# Fitting a nanobody to a MarR-type protein from Microbacterium

The surface this nanobody covers is largely helical, with short strands and loops along one side and a mixture of hydrophobic, polar and charged side chains. It belongs to a MarR-type helix-turn-helix domain protein from Microbacterium. Everything said here about structures and binding comes from computational prediction, and none of it is measured.

Target sequence: MPEPDRPEGGLGDAVRGLQDAMHGATIAIARAMGLNATDASALEHISYAQGQIGPTELGARLGISASSATEVVQRLVDSGHLERHRDERDRRRYVLVPTGAATDEVRTHLIPLRQRLDELEASFTASERTAIARYLCGAADVFRDATRNAPER

Starting nanobody: QVQLQESGGGSVQAGGSLKLSCAASGRTSSIYSMGWFRQAPGQDREFVATINWEGITNYADSVKGRFTISRDNAKNTGYLQMNSLKPEDTAVYYCAAFENPLGLPFLFIFYWGQGTQVTVSS

Here is the predicted structure of the unmutated complex.
């Protein structure tokens, strides 16, 4: 029997299962796009910075040197995942934008998944969706509180 | 899927003002950021401004103090208020958006609008 209903303790198991599945999907999509783990992490940070990130800052976020971050960016440009545009006033910064081809490739992987998740969500009543949202938001708050209180060593 | 529609472009005299709008439609709840780029004839498209879902903004140096980006999340619309316009601001202005539809790392979708012409006369 696939995935039985387990009210006691089952929500934590379900969250773990979802996390594992999302991680696996991320890895599989990155491989399909020809990206190693460092390249994929760079694209994530570049996207959150809306392309406004220099090699020192990117390196710090990736846990690598600024020169290595520059090589990662150059590899992503050379492989057709990014376009680099110089800031007219500061040549040490770039504006990094996904190419049309890279965006299309991401879209081919994500749109079918989003459509199926939309269908899944629509199979629940409004009351059920509210309860699910309450649990997920509360769990997220628990994790945020843990990171705020964790000592750095 | 997200669709972007710009409006508010036109012609003004130097020193004048325009306000551009970018209406997003479709599944807009996963839009992480909205922004504006511009392209003058014969030049590369250049960054103008961005605003993320938290309201944090960034501006190109050439427009700081003159342009203001904002967004109204209830209307799914971004705005670019352009004051003290100069002839060098003449360009096609493109709305842009980054969407993170599933919250997965690095899997953002980037959208361009169709562009709206801004012309600043001497």
């Amino acid at each position: 029997m696939p995935e039985p209903d387990r009210p006691e303790g089952g929500l934590g198991d379900a969250v773990r299962g979802l996390q594992d599945a999302m991680h696996g999907a991320t890895i599989a999509i990155a491989r399909a796009m020809g990206l190693n783990a460092t390249d994929a992490s760079a694209l994530e940070h570049i996207s959150y910075a809306q392309g406004q990130i220099g090699p020192t800052e990117l390196g710090a976020r990736l846990g690598i040197s600024a020169s290595s971050a520059t090589e990662v960016v150059q590899r992503l440009v050379d492989s057709g995942h990014l376009e680099r545009h110089r800031d007219e006033r500061d040549r040490r910064r770039y504006v990094l934008v996904p190419t049309g081809a890279a965006t299309d490739e991401v879209r081919t992987h994500l749109i079918p998944l989003r459509q199926r998740l939309d269908e899944l969500e629509a199979s629940f009543t409004a009351s059920e969706r509210t309860a699910i949202a309450r649990y997920l938001c509360g769990a997220a708050d628990v994790f945020r509180d843990a990171t705020r209180n964790a000592p750095e060593r | 899927q997200v669709q972007l529609q710009e409006s508010g472009g036109g012609s003004v005299q130097a020193g004048g003002s325009l306000k551009l709008s970018c209406a997003a439609s479709g599944r807009t709840s996963s839009i992480y950021s909205m922004g504006w780029f511009r392209q003058a004839p014969g030049q590369d498209r250049e960054f103008v401004a961005t605003i993320n879902w938290e309201g944090i903004t960034n501006y190109a140096d050439s427009v700081k103090g003159r342009f203001t980006i904002s967004r109204d999340n209830a209307k799914n619309t971004g705005y670019l208020q352009m004051n003290s316009l100069k002839p060098e601001d003449t360009a096609v202005y493109y709305c842009a958006a980054f969407e993170n539809p599933l919250g997965l790392p690095f899997l953002f979708i980037f959208y361009w609008g169709q562009g709206t012409q801004v012309t600043v006369s001497s």

Residues are numbered sequentially along each chain, without an antibody numbering scheme. At the start, the nanobody's CDR3 lies against the target's helices, CDR1 and CDR2 meet the area around target Y48 and Q50, and framework residues reach the strands. Every replacement is in the nanobody, and each variant is built from, and compared with, the best design so far.

## CDR3 position 104 and the CDR2 loop

L104F, in CDR3, is predicted to weaken binding. The original leucine rests against M22 on a target helix, while the phenylalanine variant has no reliably placed complex from which to read contacts. Both side chains are hydrophobic, so the likely difficulty is shape: a rigid ring may not fit where a branched leucine does. The starting design stays.

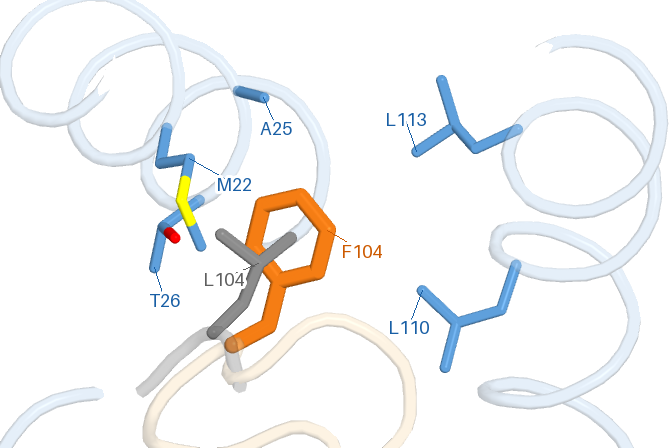
L104F beside target M22, T26 and L113, with the old side chain in gray, the new one in orange and target residues in blue. Here and below, any dashes link polar atoms that lie close in one sampled model; a bond that most other predictions lack is treated as absent in the text.

With I56V/N58Y, both in CDR2, predicted affinity rises. Neither original residue has a steady contact with the target. Now Y58 lies against target Q50 and Q52, and the backbones of binder V56 and I51 hydrogen-bond to target Q50. Binder Y32 and R45 also gain hydrogen bonds, to target Y48 and H85 respectively. A tyrosine ring offers a broad surface for glutamine side chains, although this variant alone cannot divide the credit between the replacements. Both are carried forward.

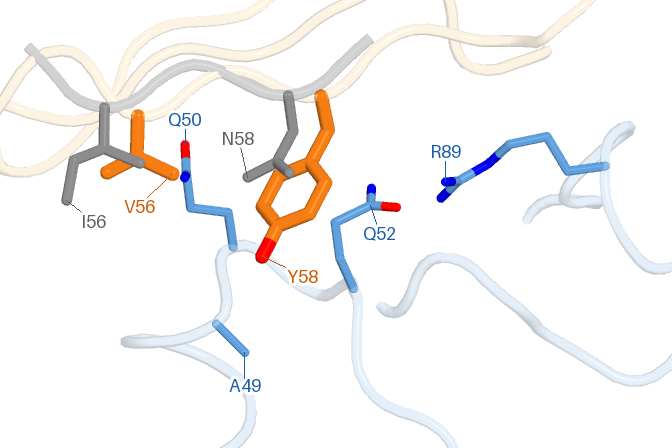
I56V/N58Y near target A49, Q50, Q52 and R89.

W53T, also in CDR2, brings a predicted gain and joins the best design so far. Neither tryptophan nor threonine makes steady contact with the target here, though binder F98 regains the contact with target Q50 that it has in the starting design. Removing a bulky ring may let the loop settle differently, but the contacts offer no direct explanation.

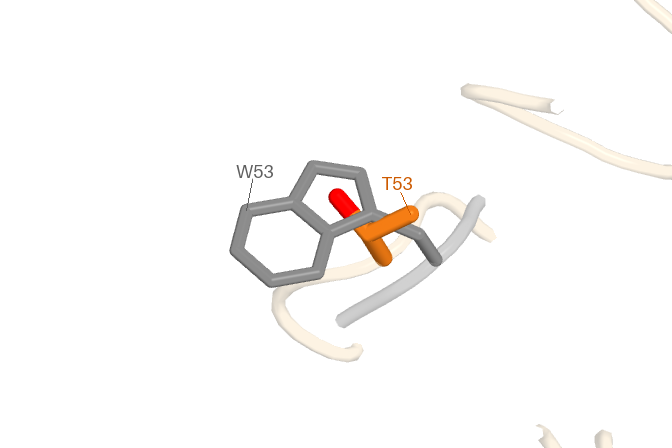
W53T, with no target residue near enough to be drawn.

## CDR3 along the target's helices

For the CDR3 pair P105L/I109Y, predicted affinity falls sharply. In the best design so far, P105 touches target T26, and I109 fits against target T103, V106 and R107. The variant cannot be positioned with confidence. Leucine gives up proline's restraint on the backbone, and tyrosine needs more room than isoleucine, so either could disturb the loop. Neither is kept.

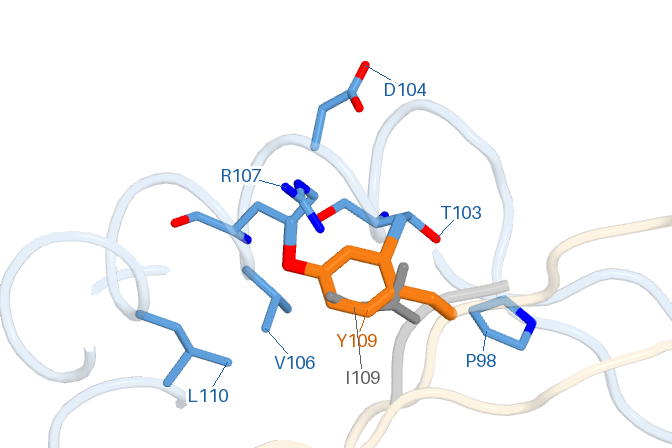
I109Y among target T103, V106, R107 and L110.

P105D/I109K, at the same positions, also gives a large predicted loss and is dropped. Again there is no trustworthy pose. Charges now replace nonpolar side chains at those helix contacts, and the lysine would lie near the positive target R107. Charge cannot explain the previous, uncharged pair, however. What the variants share is the removal of both proline and isoleucine, and they do not reveal which matters more.

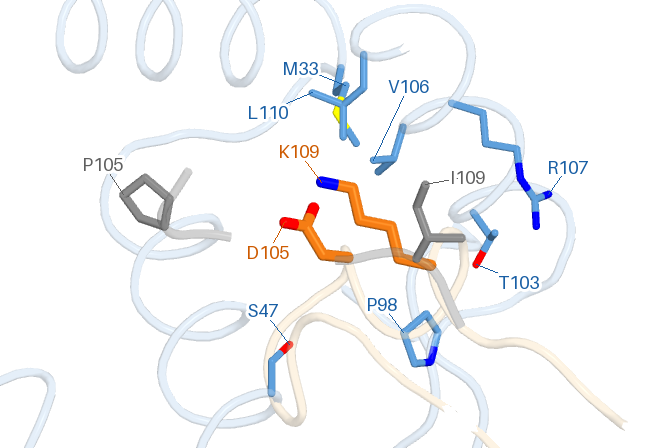
P105D/I109K laid onto the earlier design's pose, with target M33, S47, T103, V106 and R107.

L104F/F110N, both in CDR3, is predicted to bind much more weakly. Besides changing the leucine against target M22, it removes a ring that covers target V97 and P98 on a strand. Asparagine is small and polar, a poor chemical match for that patch. Still, the variant's placement is uncertain, and L104F gives a predicted loss by itself in the starting design, so the share due to F110N is unknown. The pair is left behind.

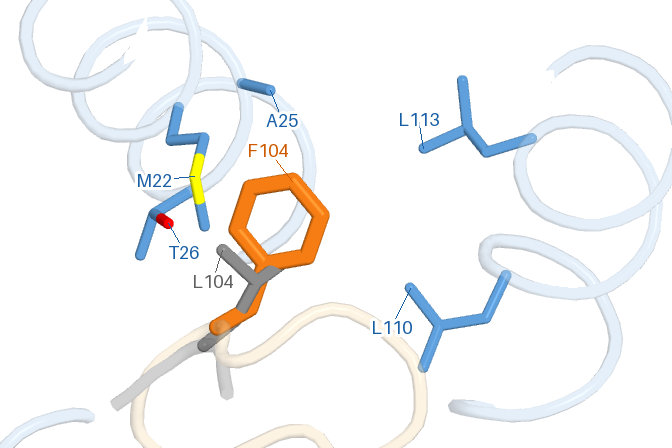
L104F near target M22, A25, T26, L110 and L113.

F108W, in CDR3, greatly decreases predicted affinity. Phenylalanine sits against target S47 and Y48, whereas tryptophan keeps S47, leaves Y48 and reaches target I46, Q50 and P98. Binder Y32 also loses its hydrogen bond and packing with target Y48. New hydrogen bonds, from binder S33 to target Q50 and from the binder's F106 backbone to target S47, apparently do not compensate. The larger ring seems to rearrange a well-fitted region, so F108 stays.

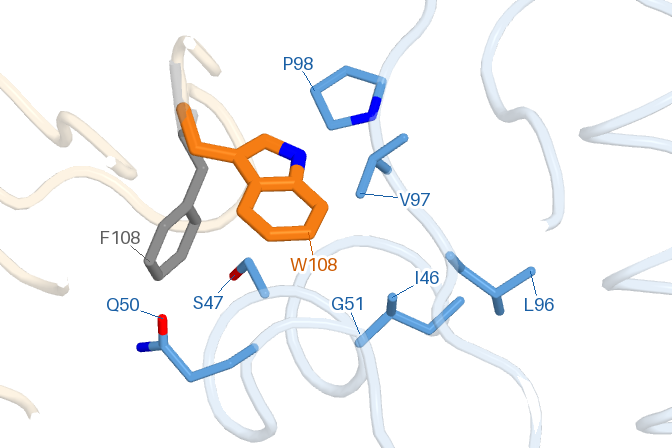
F108W beside target I46, S47, Q50 and P98.

A large predicted loss follows P101V, earlier in CDR3. The proline leans on L110 of a target helix, and with valine the complex has no dependable model. Valine is similar in size and also nonpolar, which suggests that proline's ability to hold the loop in shape is what counts. P101 is retained.

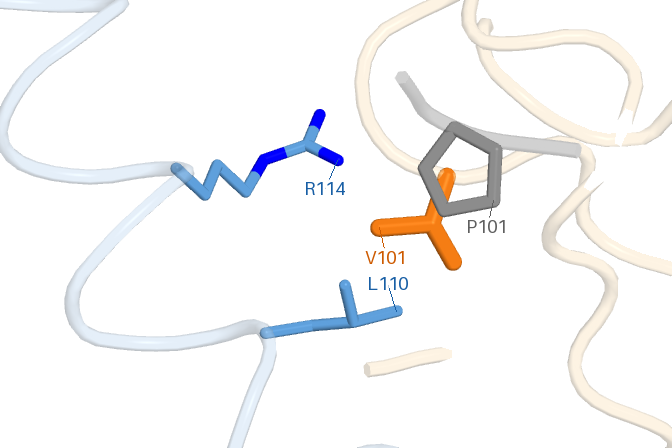
P101V next to target L110 and R114.

L107Y, again in CDR3, is predicted to weaken binding severely. Leucine nestles among target I29, V106 and L110, an entirely aliphatic patch. Tyrosine would bring both a larger ring and a hydroxyl that needs a polar partner. That mismatch is a plausible cause, though the variant's pose is too uncertain to confirm it. The leucine stays.

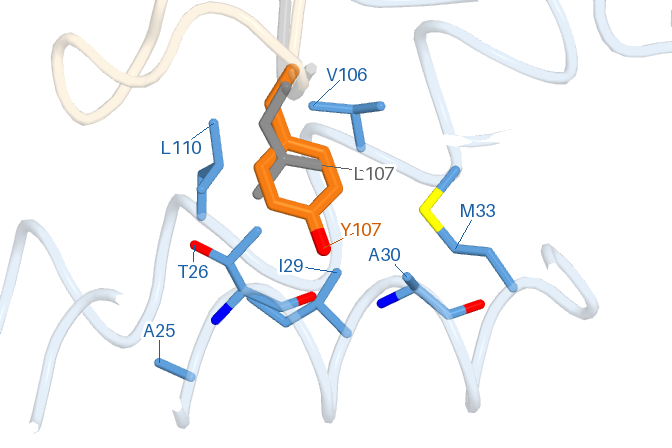
L107Y laid onto the earlier design's pose, among target T26, I29, V106 and L110.

## In and around the contact with target Q50

Y58N restores the original CDR2 asparagine, and predicted affinity decreases. Asparagine still touches target Q52 but loses tyrosine's contact with target Q50. The backbone hydrogen bonds from binder I51, N52 and V56 to that glutamine disappear too. Because V56 is still present, this variant isolates a contribution from Y58, whose ring probably helps hold Q50 against the CDR2 backbone. Y58 remains.

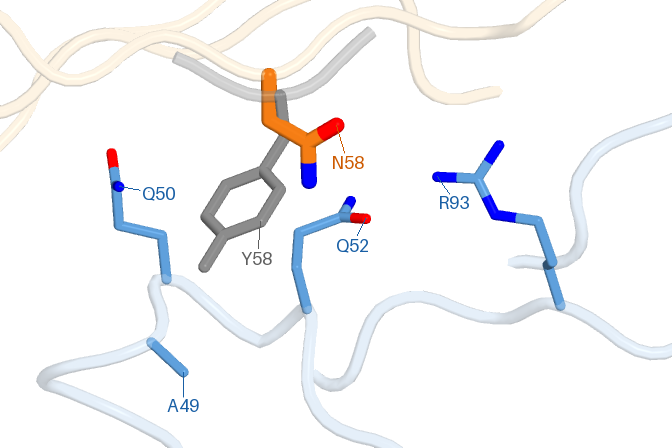
Y58N near target A49, Q50, Q52 and R93.

F98L, at the base of CDR3, is predicted to strengthen binding. Phenylalanine touches target Q50 and P98, while the smaller leucine contacts target S47 instead. The backbone of binder F110 gains a hydrogen bond to target T103, suggesting that less bulk lets CDR3 seat more comfortably. The predicted gain comes despite framework D61 approaching the similarly charged target D90. This variant becomes the best design so far.

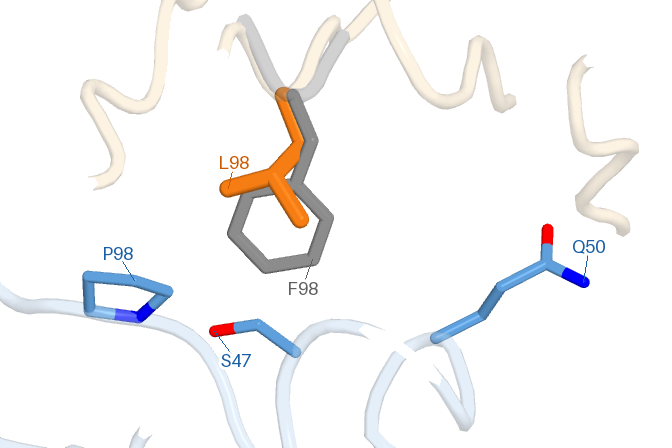
F98L with target S47, Q50 and P98.

G55D, in CDR2, leaves predicted affinity essentially unchanged. Neither glycine nor aspartate has a steady target contact, so the added charge apparently has nothing to attract or repel. The replacement is not adopted.

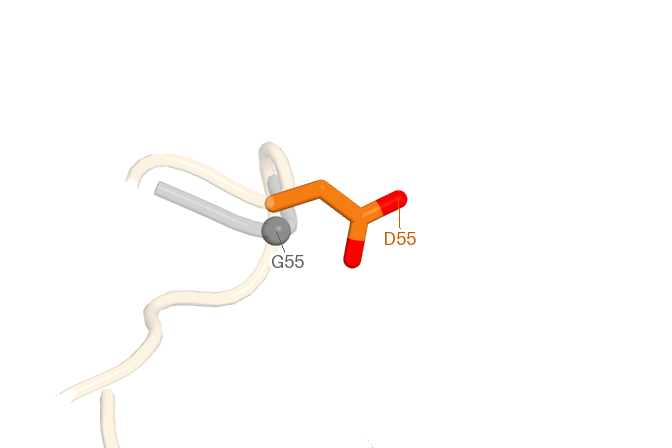
G55D, with no target residue within drawing range.

Next door in CDR2, V56T is predicted to bind about equally well. Both residues hydrogen-bond to target Q50 through the backbone, which a similarly shaped side chain can be expected to preserve. Threonine's hydroxyl adds no target contact, and valine is kept.

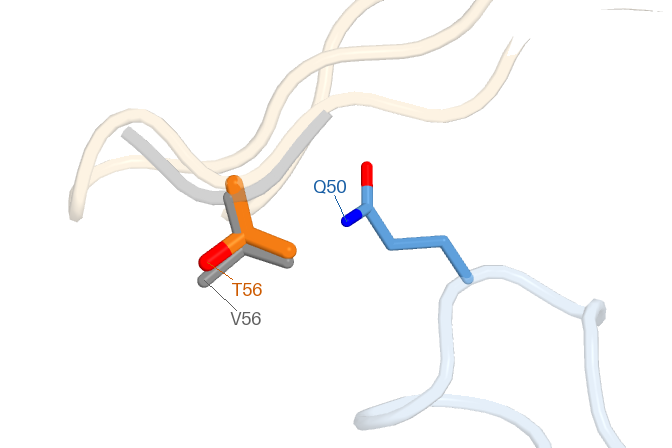
V56T beside target Q50.

M34I, in CDR1, makes no appreciable difference to predicted binding. Neither residue steadily touches the target. This position usually faces the nanobody's own core, where one hydrophobic side chain may stand in for another. The design keeps M34.

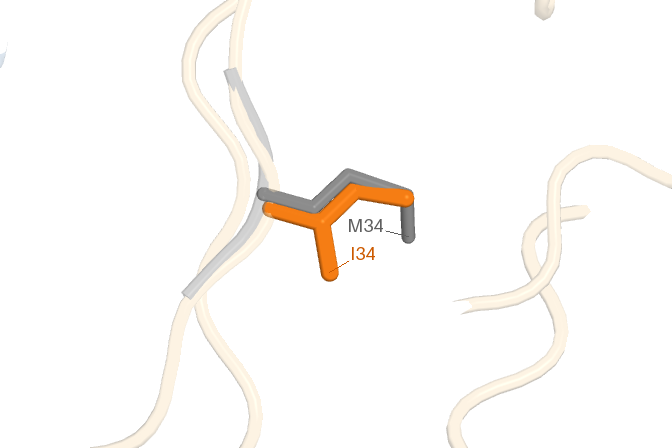
M34I, with no target residue close enough to show.

With Y32Q, also in CDR1, predicted affinity drops steeply. Tyrosine lies against target Y48 and hydrogen-bonds to its backbone, while glutamine makes no steady contact. The CDR2 backbone bonds from binder I51, N52 and V56 to target Q50 vanish as well. Glutamine can form hydrogen bonds but lacks the aromatic face, and the wider disruption suggests that Y32 helps position the neighboring loop against the target. The tyrosine is retained.

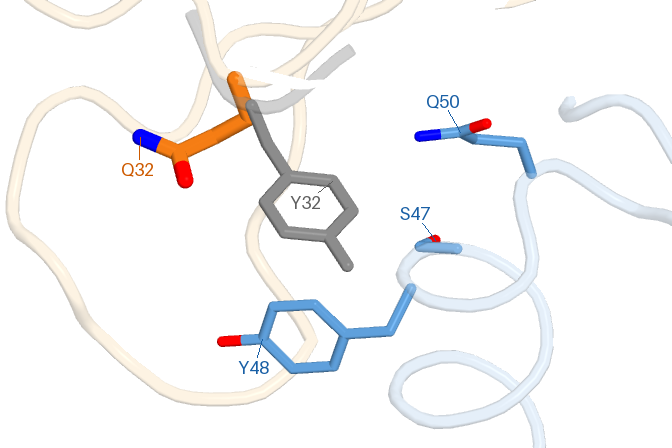
Y32Q near target S47, Y48 and Q50.

## CDR3 positions 106 and 110

F106W, in CDR3, has little effect on predicted affinity. Phenylalanine occupies a broad site formed by target T26, A30, L35, A40, L43 and E44. Tryptophan keeps these contacts except T26, which binder L104 picks up, and adds target I29 and M33. This site seems roomy enough for either ring, but the extra reach brings no clear predicted benefit, so F106 stays.

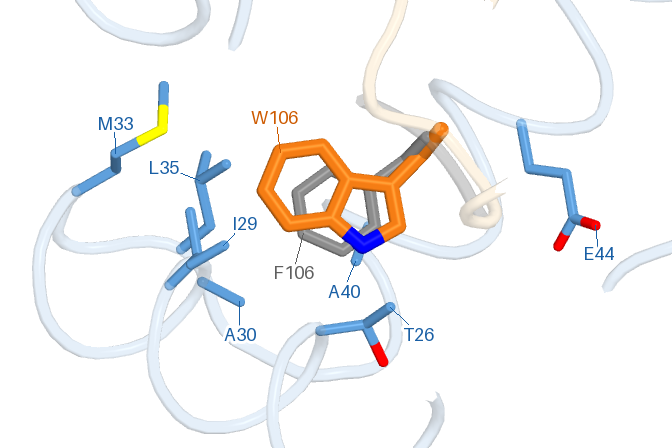
F106W among target I29, A30, M33, L35, A40 and E44.

G55D/F110Y, spanning CDR2 and CDR3, is predicted to bind much like the best design so far. D55 again has no steady target contact. Y110 covers target V97 and P98 as phenylalanine does, and preserves the backbone hydrogen bond to target T103. The shared ring appears to do the work, with the hydroxyl merely tolerated. Neither replacement is carried forward.

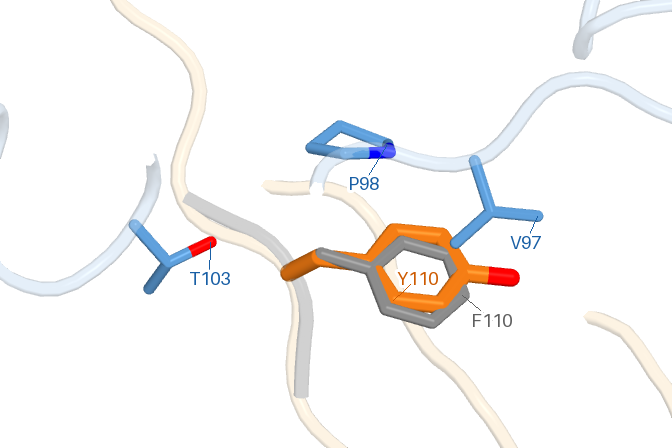
F110Y beside target V97, P98 and T103.

## The whole interface

The best design overall carries W53T/I56V/N58Y/F98L. It is predicted to bind far more tightly than the starting nanobody, although confidence in its modelled interface is only moderate.

Final nanobody: QVQLQESGGGSVQAGGSLKLSCAASGRTSSIYSMGWFRQAPGQDREFVATINTEGVTYYADSVKGRFTISRDNAKNTGYLQMNSLKPEDTAVYYCAALENPLGLPFLFIFYWGQGTQVTVSS

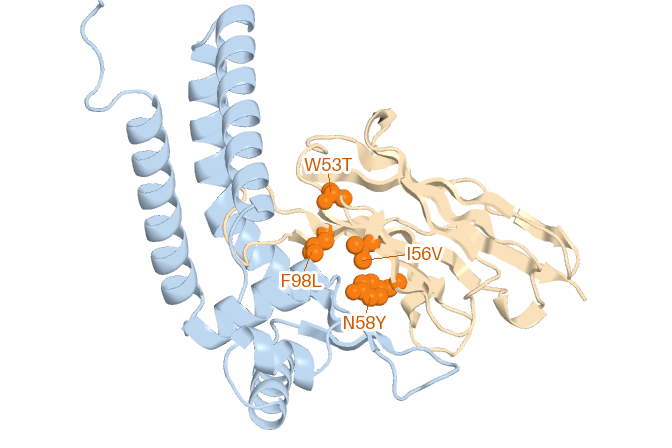
The final complex, with the target in pale blue, the nanobody in pale orange and side chains that differ from the start as orange spheres.

## What this target wants from a binder

On the target's helices, the predictions favor a closely fitted hydrophobic CDR3. That means binder P101 against target L110, L104 against target M22, and L107 among target I29, V106 and L110. Binder P105 and I109 are best kept too, though they are only tested together. Position 106 accepts phenylalanine or tryptophan, and position 110 accepts phenylalanine or tyrosine over target V97 and P98. Salt bridges from binder E99 to target R114 and from binder R27 to target D118 are present in both the starting and final models, but are untested.

Around target Y48 and Q50, the predictions favor tyrosines at binder positions 32 and 58, phenylalanine at 108 and the smaller leucine at 98. Both tyrosines appear to support the CDR2 backbone's hydrogen bonds to target Q50. Threonine is preferred to tryptophan at binder position 53 for reasons that remain unclear, while positions 34, 55 and 56 tolerate the replacements tried.

The changes to avoid, on these predictions, are larger side chains at binder positions 104, 107 and 108, removing the proline at 101, and trading either interface tyrosine for an amide side chain. Added bulk within CDR3 gives no predicted gain in any variant, even where it reaches more of the target.